Side-chain choices in a minibinder against the RimM PRC barrel

A tyrosine at the very end of the target chain was the landmark of this site, which also took in neighbouring loops and a stretch of strands with accessible backbone. The target was the PRC barrel domain of ribosome maturation factor RimM from Chromobacterium violaceum, and the binder was a 79-residue helical minibinder. All structures and binding effects described here were computed, not measured.

Target sequence: DGEYYWADLIGLSVVNQQGETLGKVDSLLETGANDVLVVKGGDGQQRLIPFVDQYVLEVVPAEGRILVDWGLDY

Starting binder: SSEEMIRELIESLINRAIRLAKKVKKKGKDPSKVEEALREFKEEITKAIEENPDDRALIVEVLVKHQIKIMDAYLEAMQ

In silico complex, binder last:
């Protein structure tokens, strides 16, 4: 999708296509290629999801969520 | 601190990889690809930090790369 401020992404609920909640966006990290979502789940684990179309399918700040192609198992 | 955050991310990925290997074993399947992916992560992240201690973007790239490799190894083992 278009442009987003990092502050607008912090706290959004990250859900997958199966309707499972992976956690919330805790922060973002820069790399040489793209930004990376740090997603903190209820298990205390932190997942690093690249902020690219392959993994981030839809960003809906008005609904408080980000839809991702990412499994709850891993 | 930035160093503390990176350390926590590394520990989180190691613990997750160990958990995934255990899940593969519990299903009666071969965890070796997950275990090898974890070993490769430990080697490469250690080298990246030793060689580029101030290059946070590079260290994060290595973390993301290996998280995906561990994820793929798990999915392949579970098929």
């Amino acid at each position: 999708d278009g442009e987003y401020y990092w502050a607008d992404l912090i706290g959004l609920s990250v859900v997958n296509q199966q309707g499972e909640t992976l956690g919330k966006v805790d922060s973002l990290l820069e790399t040489g290629a793209n930004d990376v979502l740090v997603v903190k789940g209820g298990d205390g684990q932190q997942r690093l999801i690249p902020f690219v179309d392959q993994y981030v399918l839809e960003v809906v700040p008005a609904e408080g969520r980000i839809l991702v192609d990412w499994g709850l198992d891993y | 601190s930035s160093e503390e955050m990176i350390r926590e991310l590394i520990e989180s990925l190691i613990n997750r990889a160990i958990r995934l290997a255990k899940k593969v074993k519990k299903k009666g399947k071969d965890p070796s690809k997950v275990e090898e992916a974890l070993r490769e992560f430990k080697e490469e992240i250690t080298k990246a930090i030793e060689e580029n201690p101030d290059d946070r973007a590079l260290i994060v790239e290595v973390l993301v790369k290996h998280q995906i490799k561990i994820m793929d190894a798990y999915l392949e083992a579970m098929q």

The binder initially used helices 1 and 3. On helix 1, Ser12 and Arg16 hydrogen-bonded to the backbone of target Gln46. On helix 3, Val60 and Val64 covered a patch including target Leu29, Val36 and Leu48, while Gln67 bonded to the Leu48 backbone. Binder Leu20, Met71 and Leu75 gathered around the terminal tyrosine, target Tyr74. Each design was made from, and compared with, the best sequence up to that point, called the parent sequence.

1. R19K/Q67Y/M71F was predicted to be very harmful. In the parent sequence, binder Gln67 bonded to the target Leu48 backbone, Met71 lay against target Trp70 and Tyr74, and Arg19 had no lasting contact. The mutant could not be placed reliably on the target. The new aromatic rings may have crowded the interface, but no single mutation could be blamed.

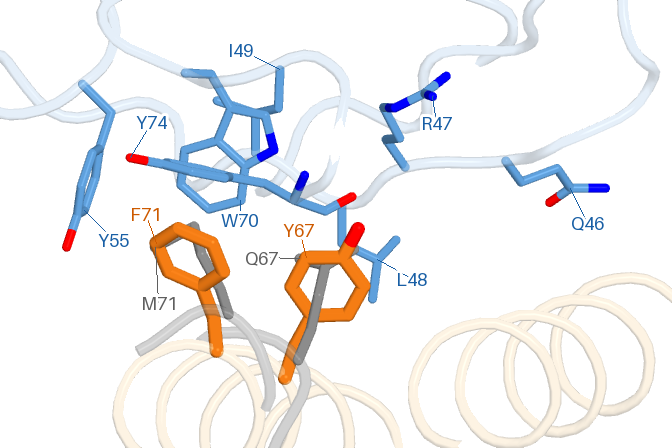
Q67Y and M71F, with old side chains in gray and new ones in orange, beside target residues in blue including Leu48, Trp70 and Tyr74. Throughout, dashed lines are the polar contacts of just the one model drawn; a bond that most other predictions lack is treated as absent in the text.

2. With R19Y/L75F, the modelled interaction got much weaker. Binder position 19 still lacked a stable partner, and Phe75 rested on target Tyr74 as leucine had. The binder's own Tyr74 lost its hydrogen bond to target Asp73, while Arg16 gained one to the target Tyr74 backbone. That exchange did not readily explain so large a loss.

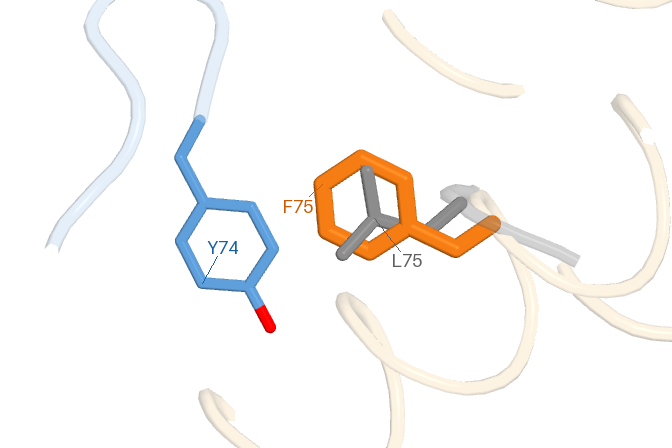
L75F next to target Tyr74.

3. R16K/L75Y was predicted to destabilize the complex. Binder Lys16 kept arginine's bond to the target Gln46 backbone and added one to the backbone of target Tyr74, which position 75 still touched. However, binder Ser12 lost its own bond to the Gln46 backbone, suggesting that helix 1 sat less well along the strand.

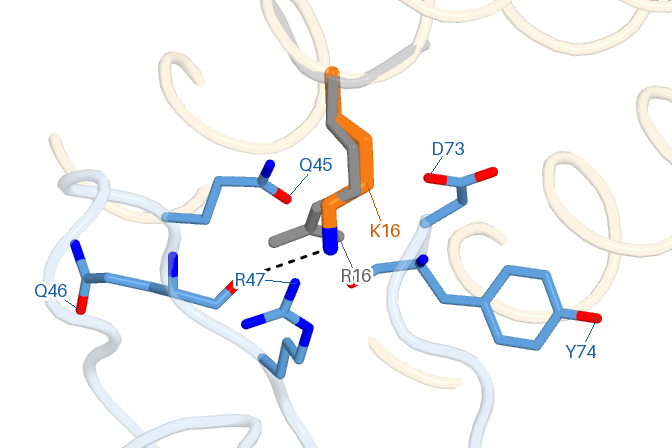
R16K among target Gln45, Gln46, Arg47, Asp73 and Tyr74.

4. D55K/E61G/L75K was predicted to be harmless but brought no gain, so it was not kept. Binder Glu61 had leaned on target Thr31 and bonded to the Gly32 backbone, whereas glycine only grazed Thr31. Position 55 stayed out of contact, Lys75 still lay against target Tyr74, and Leu20 picked up target Asp73. The Glu61 contacts seemed dispensable, unless the other mutations compensated.

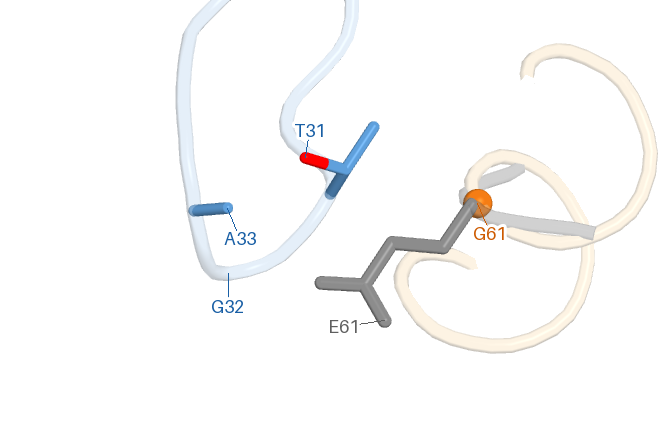
E61G by target Thr31, Gly32 and Ala33.

5. L20R alone made the modelled interaction weaker. Binder Leu20 had rested on target Tyr74. Arginine kept that contact and also reached target Asp73, bonding to its backbone, while binder Glu8 gained a bond to target Gln46. The added bonds may not have repaid the cost of confining and partly desolvating a flexible, charged side chain.

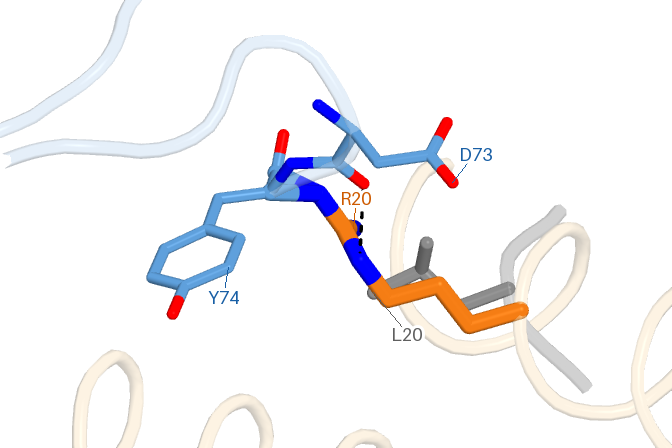
L20R with target Asp73 and Tyr74.

6. L20R/K25R/I68F was predicted to stabilize the complex and became the parent sequence. Binder Ile68 had touched only target Tyr55, but phenylalanine reached Pro50, Tyr55, Trp70 and Tyr74. Arg20 again bonded to the target Asp73 backbone, and some contacts lapsed, including the salt bridge from binder Lys23 to Asp73. Since L20R alone had been unfavorable and position 25 made no lasting contact, the likeliest source of the gain was Phe68 filling an aromatic pocket.

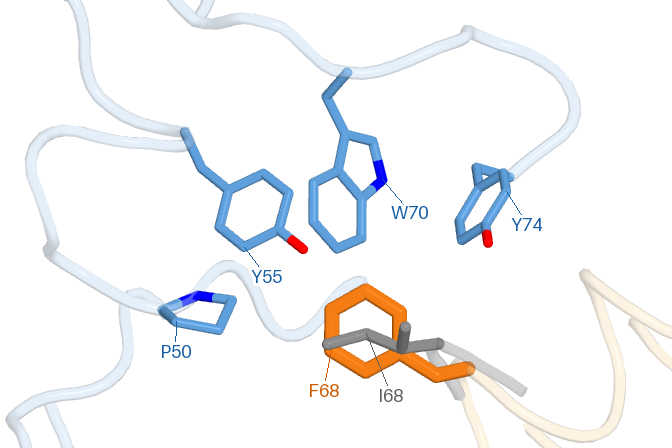
I68F among target Pro50, Tyr55, Trp70 and Tyr74.

7. L9F/R20Q/D72P was predicted to destabilize the complex severely. Binder Leu9 had contacted target Gln46 and Leu48, Arg20 had bonded to target Asp73, and Asp72 to target Tyr74. No trustworthy binding arrangement emerged for the mutant. Proline lacks the backbone NH that a helix needs and was a plausible culprit, although the other mutations could have contributed.

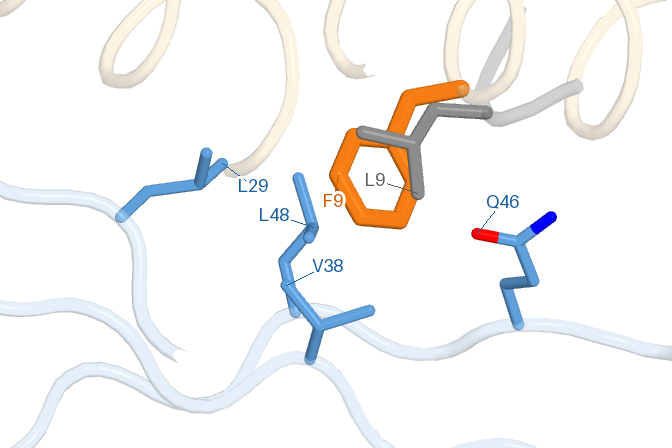
L9F near target Leu29, Val38, Gln46 and Leu48.

8. For R19Y/R20N/Q67R, the modelled interaction got far weaker. Binder Arg67 still touched target Leu48 but bonded to the backbone of target Tyr74 instead of Leu48. Asn20 retained the bond to target Asp73, Tyr19 left target Gln45, and Arg16 lost its bond to the target Gln46 backbone. Loosening the hold on the strand probably outweighed a restored salt bridge from binder Lys23.

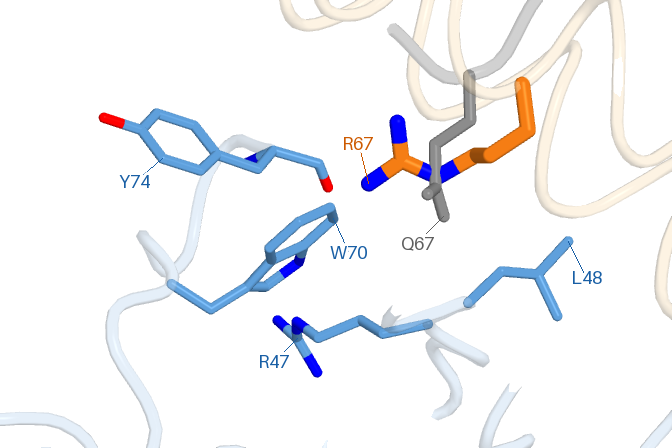
Q67R with target Arg47, Leu48, Trp70 and Tyr74.

9. L9Q/A57S was predicted to be strongly harmful. Both binder positions kept their neighbours and added hydrogen bonds, Gln9 to target Gln46 and Ser57 to the target Gly32 backbone. The new polar groups may have been costly to bury against target Leu48 and Thr31, since an interface hydrogen bond often merely replaces one made with water.

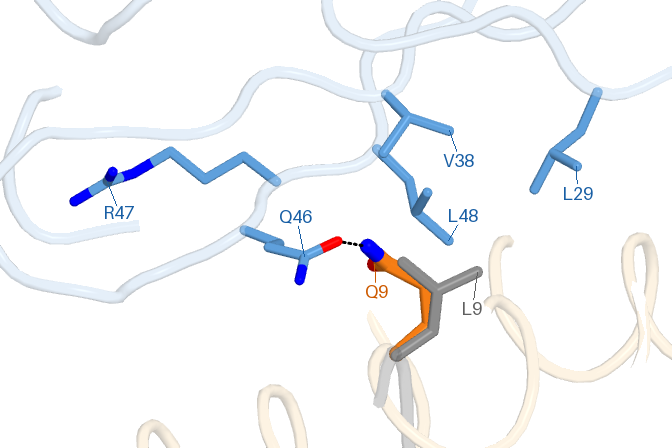
L9Q beside target Leu29, Val38, Gln46 and Leu48.

10. R19N/V60I/L75I weakened the modelled interaction. Binder Asn19 gave up arginine's contact with target Gln45, while Ile60 stayed on target Leu29 and Thr31 and Ile75 on target Tyr74. Other contacts appeared, including the salt bridge from binder Lys23 to target Asp73, so the contacts offered no clear cause.

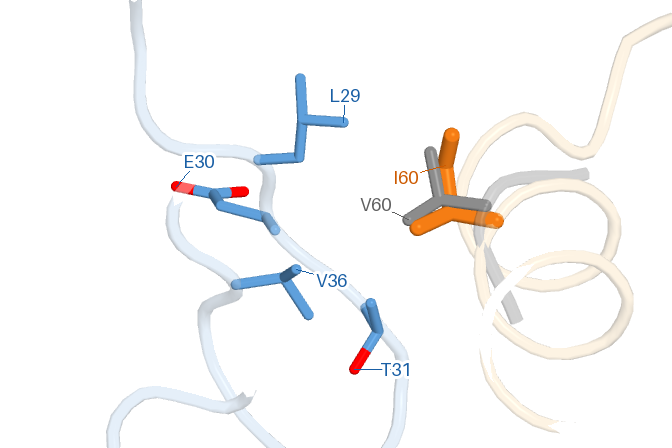
V60I near target Leu29, Glu30, Thr31 and Val36.

11. M5R/R19N/L75K was predicted to be harmful. Binder Met5 had nestled against target Leu29, whereas arginine only skimmed Ser27, Leu28 and Leu29. Asn19 again left target Gln45, and Lys75 remained on target Tyr74. As L75K had been tolerated in design 4, lost hydrophobic contact at position 5 was a reasonable suspect.

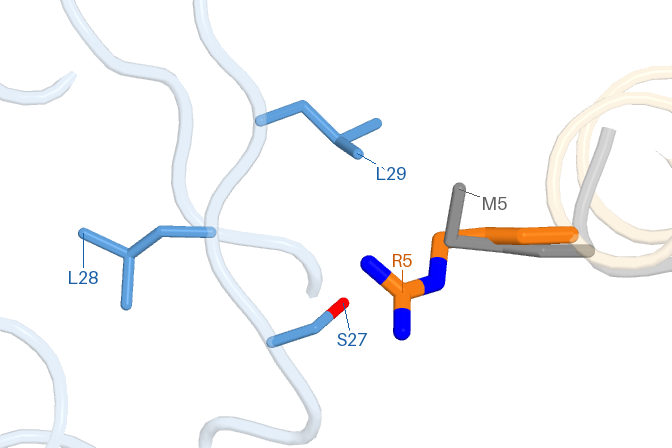
M5R by target Ser27, Leu28 and Leu29.

12. With S12N/V60L, the modelled interaction got stronger, and both mutations entered the parent sequence. Binder Ser12 had bonded to target Gln45 and the Gln46 backbone. The longer asparagine bridged the backbones of Gly44 and Gln46 while lying against Gln45 and Gln46, a role that suits an amide able to donate and accept hydrogen bonds. Leu60 kept target Leu29 but lost Thr31, and binder Glu61 gained a bond to the target Ala33 backbone. This design alone could not apportion the credit.

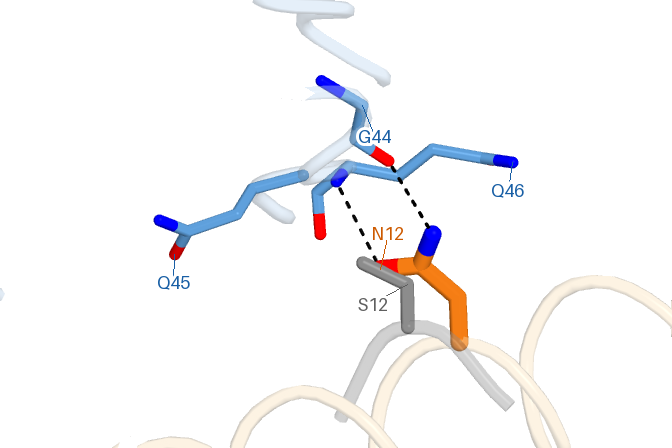
S12N alongside target Gly44, Gln45 and Gln46.

13. R16Q/D72S was predicted to destabilize the complex greatly. Binder Gln16 kept the bond to the target Gln46 backbone and removed a positive charge near target Arg47. But Ser72 lost aspartate's hydrogen bond and contact with target Tyr74, and binder Asn12 lost its backbone bridge. Any relief of repulsion was apparently too small to offset those losses.

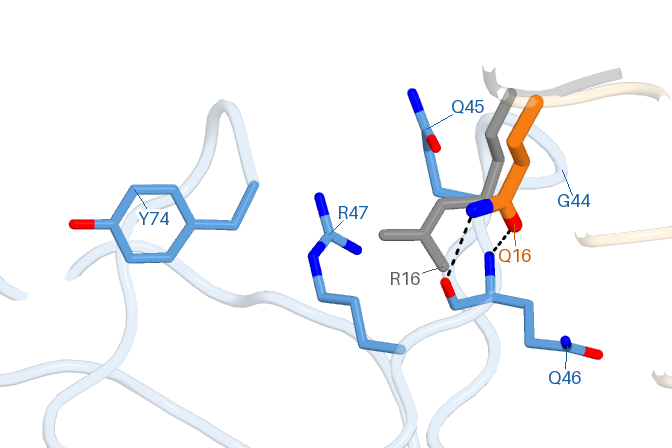
R16Q with target Gly44, Gln45, Gln46, Arg47 and Tyr74.

14. E8A/R20Q left the modelled interaction much weaker. Binder position 8 was marginal before and after. Gln20 held on to the target Asp73 backbone but lacked arginine's bond to target Gln45, and binder Phe68 and Asp72 lost their contact and hydrogen bond, respectively, with target Tyr74. Arg20 may have supported this arrangement, even though it had not suited the starting binder.

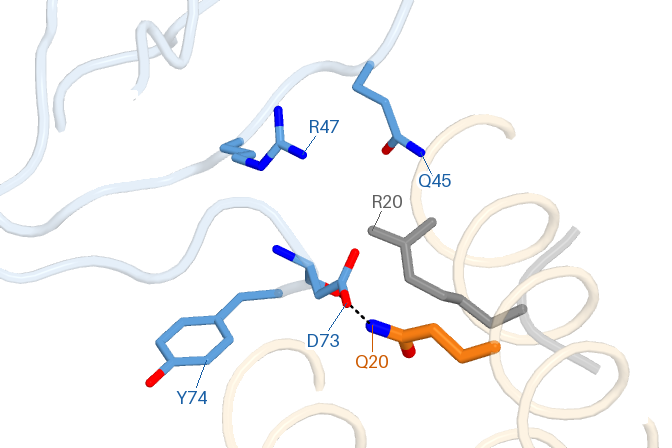
R20Q near target Gln45, Arg47, Asp73 and Tyr74.

15. Q67L on its own was predicted to be very harmful. Leucine touched target Val36, Leu48 and Pro50 but could not replace glutamine's hydrogen bond to the Leu48 backbone. Binder Asn12 also lost its bond to target Gly44 and its packing along the strand. Extra hydrophobic contact seemed a poor trade for leaving a backbone polar group without its partner.

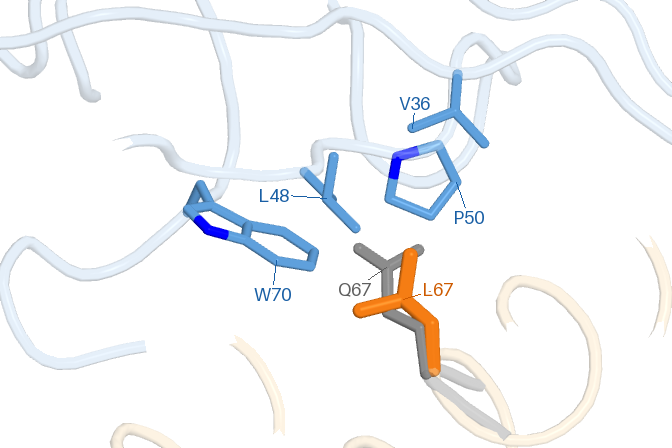
Q67L, with the old binder laid onto the new pose, beside target Val36, Leu48, Pro50 and Trp70.

16. N12S/R56E/M71K was predicted to destabilize the complex sharply. Binder Ser12 regained its bond to target Gln45 but did not reach Gly44, and position 56 stayed out of contact. Lys71 touched target Tyr74 as methionine had, yet that tyrosine lost its contact with binder Phe68 and its bond to Asp72. Both the shorter residue at 12 and a charge beside the aromatic pocket could have mattered.

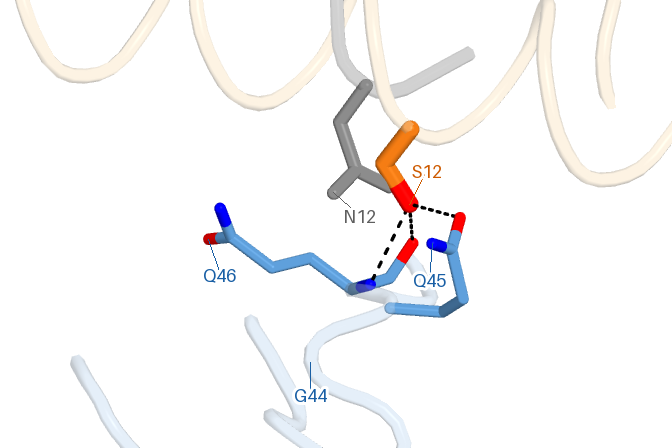
N12S alongside target Gly44, Gln45 and Gln46.

17. R19N was predicted to be harmless, with essentially no change, and the parent sequence stayed as it was. Binder Arg19 had only brushed target Gln45, and asparagine made no lasting contact. This suggested that the losses in designs 10 and 11 came from their other mutations, although their parent sequence was different.

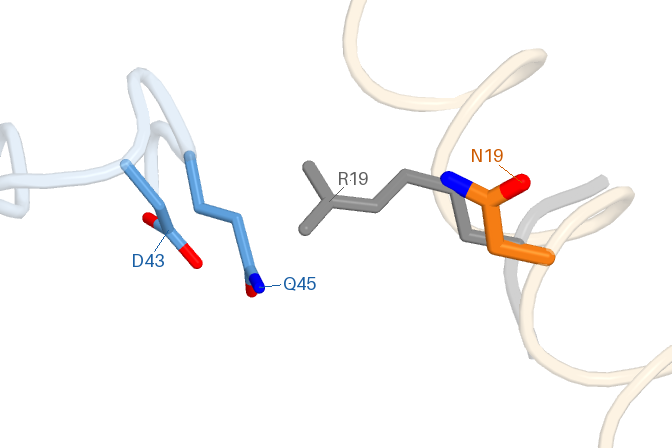
R19N near target Asp43 and Gln45.

18. L60V was predicted to be helpful and was kept. Binder Val60 regained target Thr31 while retaining Leu29, although Glu61 lost its bond to target Ala33. The compact, branched valine apparently fitted better than leucine. The result differed from design 6 only by S12N, which tied the gain in design 12 to asparagine.

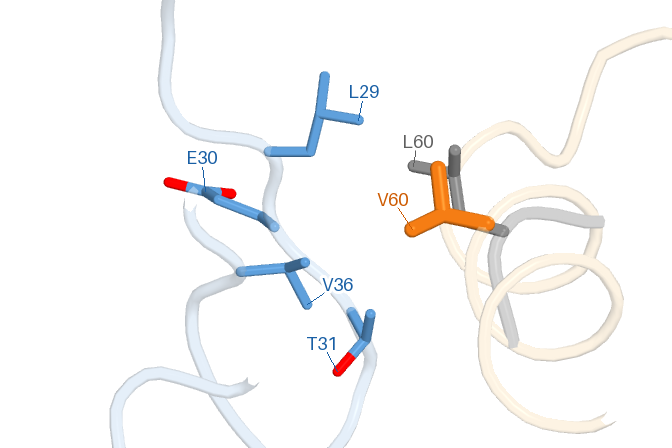
L60V near target Leu29, Glu30, Thr31 and Val36.

Design 18 was the best overall. It carried S12N/L20R/K25R/I68F, and its confidently modelled interaction was predicted to be far stronger than that of the starting binder.

Final binder: SSEEMIRELIENLINRAIRRAKKVRKKGKDPSKVEEALREFKEEITKAIEENPDDRALIVEVLVKHQFKIMDAYLEAMQ

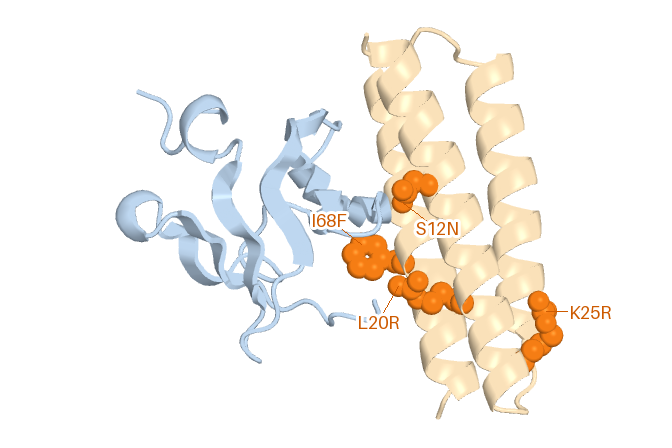
The whole final complex, with the target in pale blue, the binder in pale orange and the side chains of S12N/L20R/K25R/I68F as orange spheres.

For this target, the predictions favored amides that paired with strand backbone: binder Asn12 for target Gly44 and Gln46, and Gln67 for target Leu48. They also appeared to favor phenylalanine at binder position 68, among target Pro50, Tyr55, Trp70 and Tyr74, and preferred valine to leucine at 60, over target Leu29 and Thr31. Combined mutations gave less direct support for nonpolar side chains at binder positions 5, 9 and 71, and for the polar network of Arg16, Arg20 and Asp72, with Arg20 depending on its context.

The predictions argued against giving up the backbone bond at position 67 and, more tentatively, against polar groups on the hydrophobic patches or proline within helix 3. Added hydrogen bonds or salt bridges were no guarantee of a predicted gain. The most favored designs held the target's strand backbone and filled its aromatic pocket at the same time.